The target is nucleoside 2-deoxyribosyltransferase.

Target sequence: MIGKIFEAPEFVEITGPLIFLAGPIQGAPQWHHDAIAIIRRLDRRVSIASPYRHKEPEGEFTEKMFNEQVDWETEYLNCAAQNGVILFWLAKEAKHSCKRAYAQTSRFELGEWKERTVRLSGTLIVGIEEGFTGARYILRRFMQDRPHVVIVNNLDELCHRAVHAVQFMDWSHK

Starting minibinder: MKEELLKLVDKMPDDGGWQYVVDRVFKELLRLGGEKVFDKVKKKIDKKYIKTRKEKGYLDAADAKKALVEVLSKIKD

Computed backbone of the complex, before any changes:
Amino acid sequence: MIGKIFEAPEFVEITGPLIFLAGPIQGAPQWHHDAIAIIRRLDRRVSIASPYRHKEPEGEFTEKMFNEQVDWETEYLNCAAQNGVILFWLAKEAKHSCKRAYAQTSRFELGEWKERTVRLSGTLIVGIEEGFTGARYILRRFMQDRPHVVIVNNLDELCHRAVHAVQFMDWSHK
Amino acid sequence: MKEELLKLVDKMPDDGGWQYVVDRVFKELLRLGGEKVFDKVKKKIDKKYIKTRKEKGYLDAADAKKALVEVLSKIKD
Repeated sequence: MIGKIFEAPEFVEITGPLIFLAGPIQGAPQWHHDAIAIIRRLDRRVSIASPYRHKEPEGEFTEKMFNEQVDWETEYLNCAAQNGVILFWLAKEAKHSCKRAYAQTSRFELGEWKERTVRLSGTLIVGIEEGFTGARYILRRFMQDRPHVVIVNNLDELCHRAVHAVQFMDWSHK
Repeated sequence: MKEELLKLVDKMPDDGGWQYVVDRVFKELLRLGGEKVFDKVKKKIDKKYIKTRKEKGYLDAADAKKALVEVLSKIKD
């Protein structure tokens, strides 16, 4: 069976193990597209939740649309944390905006899910690209709180580990 | 509980690495032993991870299994 790709903001019932693609969108390279391609090549049966939208909404991006995006992300993160993998990739900034700090939301989310996945069945797989600002603090906190979580430095290896973890979980369910 | 968990450790695949073995066993430990036992075991396993990583630099599934056997064997039911 071919796994499905779930994209915000549509909720679709999940019927199998899931990889959620967490990490910066605004100012980042198009790494979600790359990750999907890698995961599909490695195992076509794996379902993927990607918060990156291929089609920008027409008109003004309202508070309702923002809330729907956040609610969608939260729902699928919960699903991946219970029966799947949270793939968290902190890509190096590709396009700097002078008025905004890069990856503020992703840094908040990583701290949250570092702790929330401690007692859940899902796996948190983390990657931090060389040159991502503030990585030293994140690495220290993972050493304090979740020292056994492997942190890699490239997306291809991160995706391989995520797919392997999903396949390992299928074995564990038996 | 102890016996079931030790059997699970023995069955863990050798190609998963430290994290995969620990995550799977922790899932069952929490289910079977509850949060209090889970917290105690996690603290001990985290200490072993840090010590072994500092000494070897690389950790595999065999390292995880050894650590889990050592800690789980000492659980009081």

Every structure and binding outcome here is a computational prediction, not an assay result.

## Variant 1: E35S/D39E

Does E35S/D39E damage the interface? Yes, predicted binding suffers, so the starting design remains the template, the best design so far. In the binder's third helix, D39 forms a salt bridge with target R119, which E35 grazes. The variant cannot be placed reliably, so a disrupted charge pairing is only a guess.

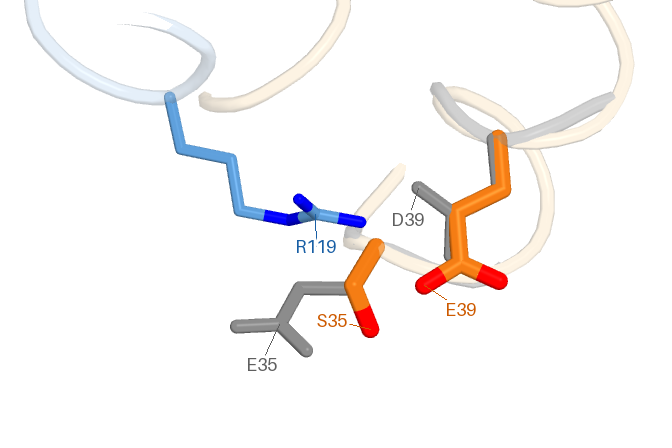
E35S/D39E overlaid on the template's pose near target R119, with old side chains gray, new ones orange and target residues blue. The close-ups each come from a single predicted structure, whose polar contacts are dashed; the discussion ignores those that don't recur across predictions.

## Variant 2: F26Y/Y49F

Where does F26Y/Y49F land relative to the template? Far above it in predicted binding, making this the new template. In helix 2, F26 has no stable contact, whereas Y26 rests against target H148. In helix 3, F49 gives up tyrosine's hydrogen bond to the target P147 backbone but still covers P147 and H148. Binder D15, W18 and Y20 also gain contacts, suggesting a better overall fit, though neither mutation can be credited alone.

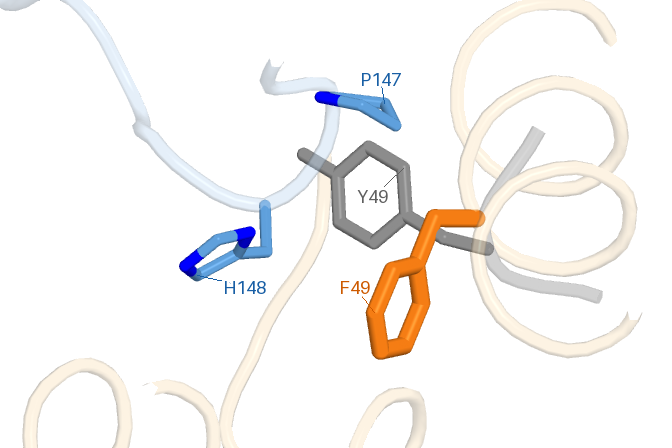
Y49F beside target P147 and H148.

## Variant 3: D23E/R53Y

How does D23E/R53Y stack up against the template? It is predicted to fall behind. In helix 2, E23 preserves aspartate's bonds to target T123, H148 and R146. In helix 3, Y53 still meets target M143 but loses arginine's hydrogen bond to the P147 backbone. That loss, along with binder L59 leaving target H148, may explain the decline.

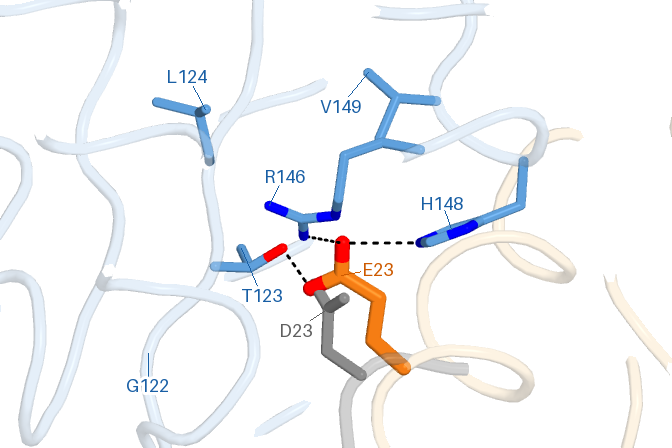
D23E among target T123, R146 and H148.

## Variant 4: D15H/D46M

Does the binder hold the target better with D15H/D46M? No, modelled binding is worse. Loop residue H15 keeps target H164 and adds F168, while M46 in helix 3 keeps target P147 and adds D145. These extra contacts do not explain the setback.

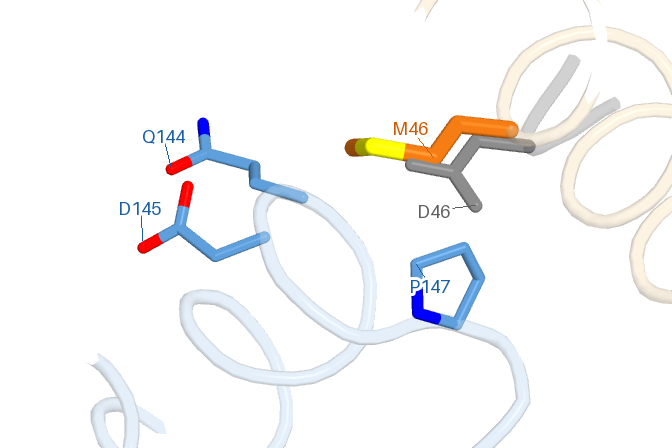
D46M near target Q144, D145 and P147.

## Variant 5: D15N/R53K

Does D15N/R53K harm the interface? No, binding is predicted to hold, and the template stays. N15 touches target H164 as aspartate does. K53 retains the positive charge and the contacts with target M143 and P147, adding a hydrogen bond to the V149 backbone without evident benefit.

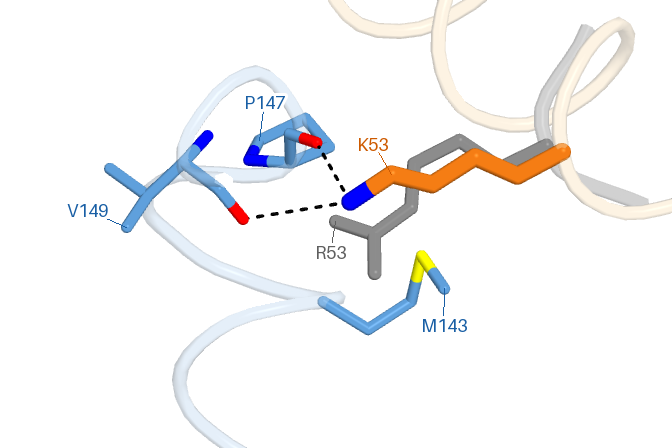
R53K with target M143, P147 and V149.

## Variant 6: Y20R/K27R

Where does Y20R/K27R fall relative to the template? On par in the predictions, so it is not adopted. In helix 2, R20 keeps target F168, exchanges M169 for A165 and hydrogen-bonds to the N83 and G84 backbones. R27 loses lysine's bond to the target R119 backbone but lies against L120 and S121. Gains and losses may cancel.

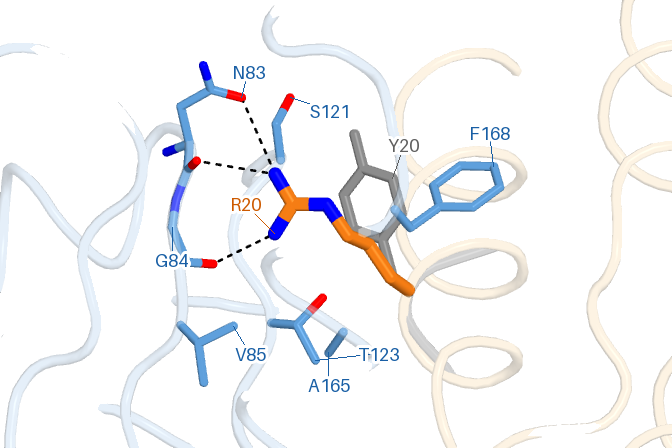
Y20R near target N83, G84, A165 and F168.

## Variant 7: F38L/L59D

How does F38L/L59D compare with the template? Its predicted binding is far behind. Shrinking F38 in helix 3 trades target V118 for R119, while loop residue 59 leaves target H148 and only skims V150. Binder D23 also loses its bond to target T123. Poorer hydrophobic packing is a plausible cause.

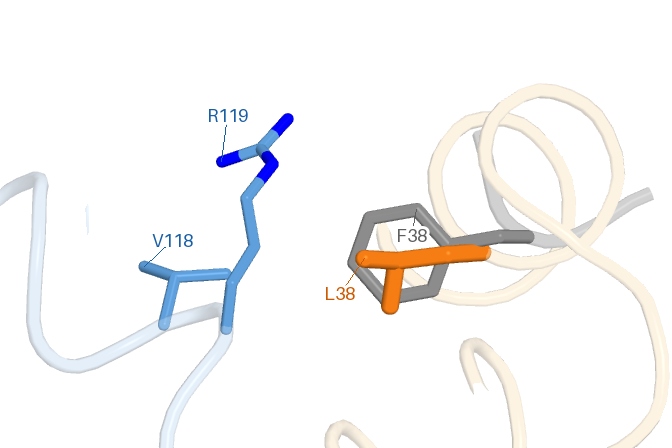
F38L beside target V118 and R119.

## Variant 8: Y26L/D46Q

Is binding stronger with Y26L/D46Q? No, it is predicted to be much weaker. L26 hardly reaches target H148, which the tyrosine lies against. Q46 keeps target P147 and gains a hydrogen bond to the D145 backbone. The missing aromatic ring seems the likelier cause, although the mutations are not separated.

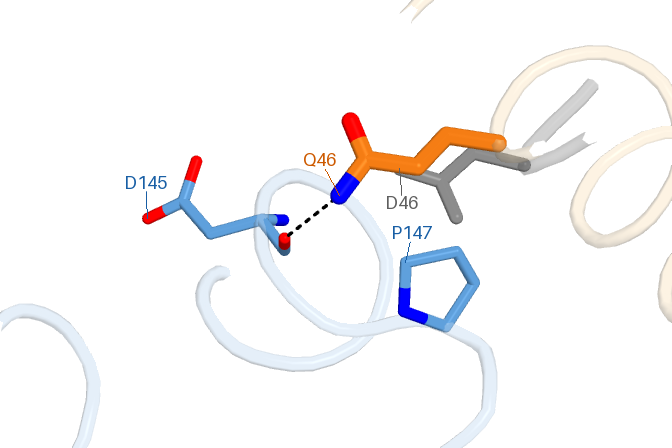
D46Q with target D145 and P147.

## Variant 9: D46S/F49L

Does D46S/F49L weaken the interface? Yes, predicted binding suffers badly. In the template, both positions touch target P147, and F49 also meets target H148. Smaller side chains may leave this target loop poorly covered, but the variant has no dependable pose to confirm it.

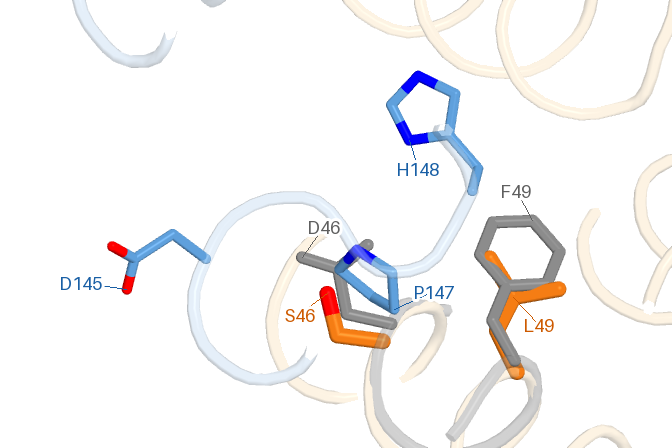
D46S/F49L overlaid on the template's pose near target D145, P147 and H148.

## Variant 10: I50R/L59N

Where does I50R/L59N land against the template? About level in predicted binding, so the template stands. In helix 3, R50 keeps target P147 and swaps M143 packing for a hydrogen bond to the Q144 backbone. N59 loses target H148 and just brushes P147, suggesting that leucine's contact is dispensable or can be compensated.

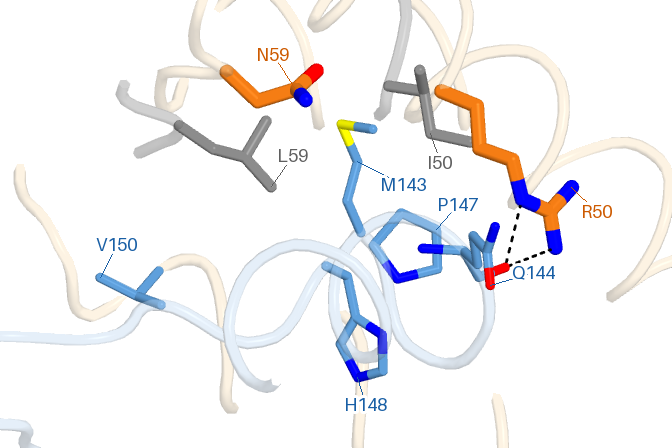
I50R/L59N near target M143, Q144, P147 and H148.

## Variant 11: D15N/F38L

How does D15N/F38L measure up to the template? It is predicted to trail far behind. Template D15 and F38 touch target H164 and V118 respectively, while the variant's placement is uncertain. Because D15N is tolerated alongside R53K, suspicion falls on F38L.

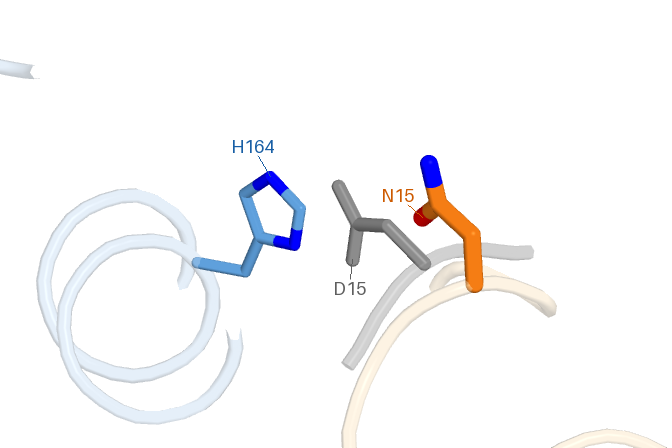
D15N overlaid on the template's pose beside target H164.

## Variant 12: Q19E/R53K

Does Q19E/R53K improve binding? No, the prediction is worse. Q19 in helix 2 hydrogen-bonds to the target L124 backbone and touches H148 and V149. E19 instead meets target V150 and forms a salt bridge with R161. K53 keeps arginine's contacts, so the likely cost is losing glutamine's amide, which can donate hydrogen bonds as a carboxylate cannot.

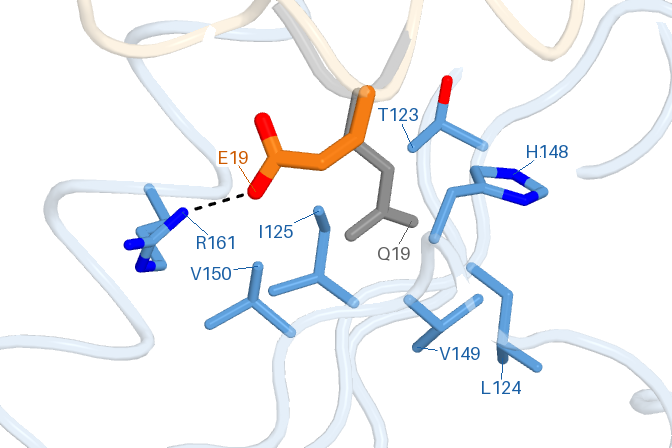
Q19E among target L124, H148, V149, V150 and R161.

## Variant 13: E35D/L59I

Does E35D/L59I hurt the interface? Yes, binding is expected to suffer. The shorter D35 preserves the salt bridge with target R119, but I59 leaves target H148 and only grazes V150. Since I50R/L59N also loses H148 without a penalty, the contacts give no firm explanation.

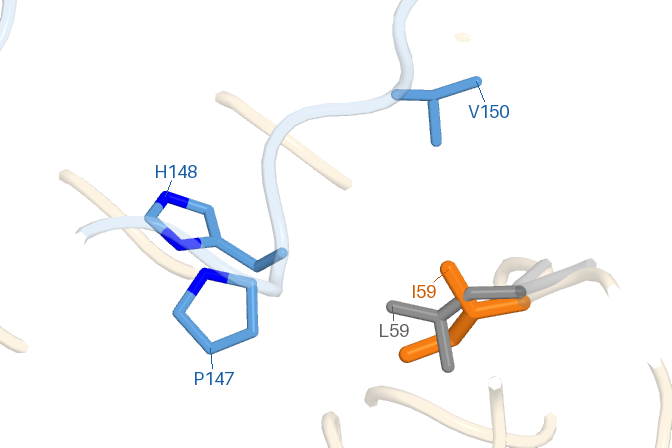
L59I near target P147, H148 and V150.

## Variant 14: P13S/F49M

Where does P13S/F49M sit relative to the template? Far below it in predicted binding. Loop residue 13 lets go of target F168, residue 49 loses target P147 and H148, and the binder shifts. Both rigid rings may help seat it in a way that serine and flexible methionine do not.

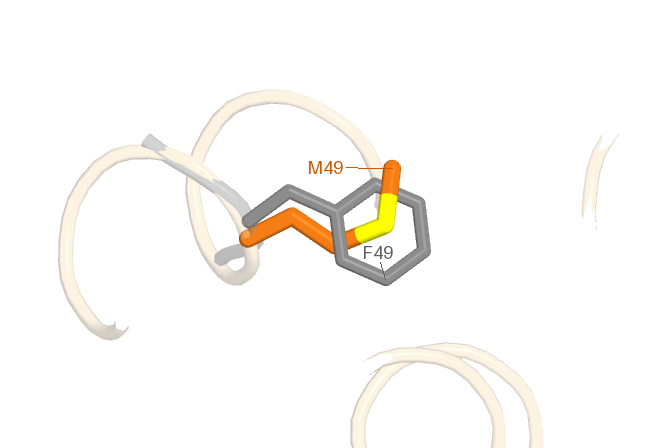
F49M with the old binder overlaid on the new pose and no target residue near enough to draw.

## Variant 15: G17A/K27Y

How does G17A/K27Y stack up against the template? It comes out ahead in predicted binding and becomes the new template. G17 only skims target H164 and A165, whereas alanine's methyl group nestles against H164 and F168 and may also steady binder helix 2. Y27 gives up a hydrogen bond to the target R119 backbone, keeps L120 and adds S121. Either mutation could be responsible.

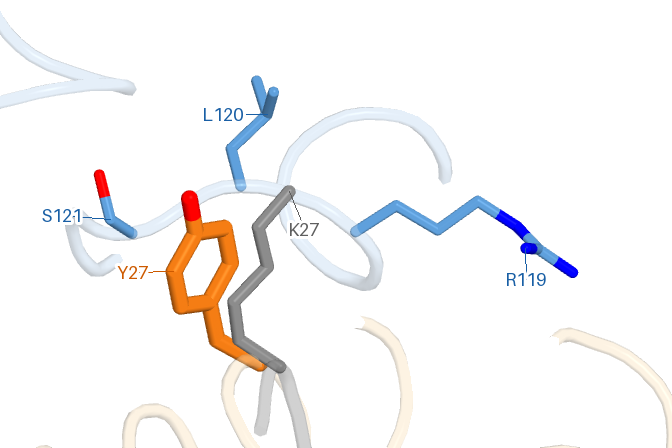
K27Y beside target R119, L120 and S121.

## Variant 16: F38L/K42Y

Does the binder grip better with F38L/K42Y? No, modelled binding is far worse, and no reliable pose emerges. In the template's third helix, both residues lean on target V118, with F38 also reaching target R119. F38L again accompanies a large drop, though K42Y may contribute.

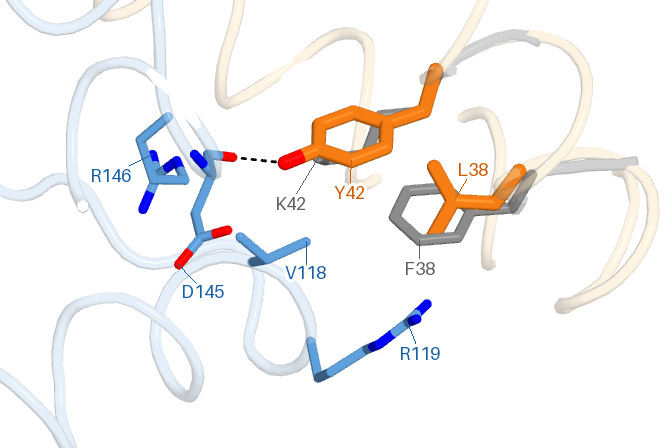
F38L/K42Y near target V118, R119, D145 and R146.

## Variant 17: R24K/R53K

Does R24K/R53K damage the interface? No, binding is predicted to hold, leaving the template unchanged. R24 in helix 2 only brushes target S121 and H173, so K24 probably sacrifices little by having no lasting contact. K53 preserves the M143 contact and P147 backbone bond on the target.

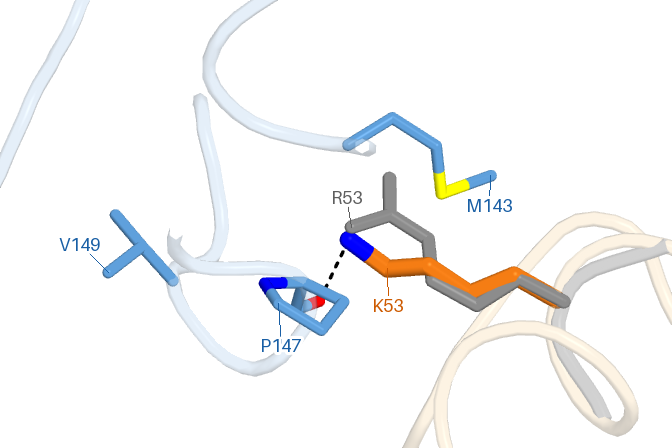
R53K alongside target M143, P147 and V149.

## What the target wants

The best design is variant 15, which carries G17A/F26Y/K27Y/Y49F. Its interface is confidently modelled, and its predicted binding is far better than the starting design's.

Final sequence: MKEELLKLVDKMPDDGAWQYVVDRVYYELLRLGGEKVFDKVKKKIDKKFIKTRKEKGYLDAADAKKALVEVLSKIKD

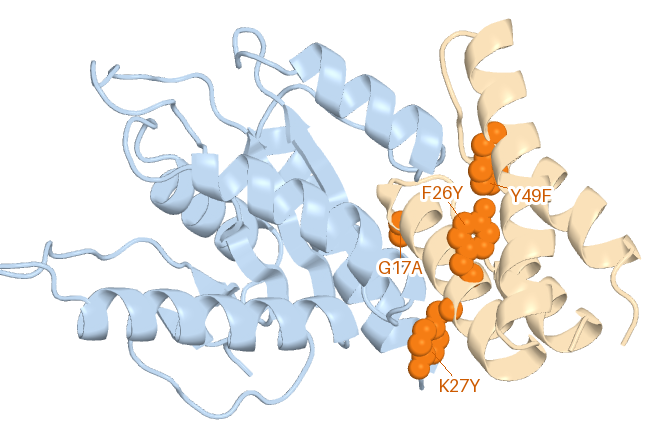
The final complex, with the target pale blue, the binder pale orange and side chains that differ from the start as orange spheres.

The predictions favor aromatic side chains around the target's P147 and H148 loop, with tyrosine at binder position 26 and phenylalanine at 49. They also favor phenylalanine at 38, against target V118 and R119. Every variant that replaces one of these rings with leucine or methionine fares far worse, although mutations always come in pairs, so individual roles remain inferences. Alanine at 17, facing target H164 and F168, is favored together with tyrosine at 27, facing target L120 and S121.

Polar contacts complete the favored interface. Binder Q19 bonds to the target's L124 and V150 backbones, binder D23 engages target T123, R146 and H148, and binder E35 and D39 pair with target R119. Position 53 accepts arginine or lysine, both of which reach the target P147 backbone, while positions 20, 24 and 50 appear to allow some change.

Besides the loss of those aromatic rings, the predictions argue against an acid at binder position 19 and suggest caution in replacing binder P13 or D46. Extra contacts alone are no guarantee of better predicted binding.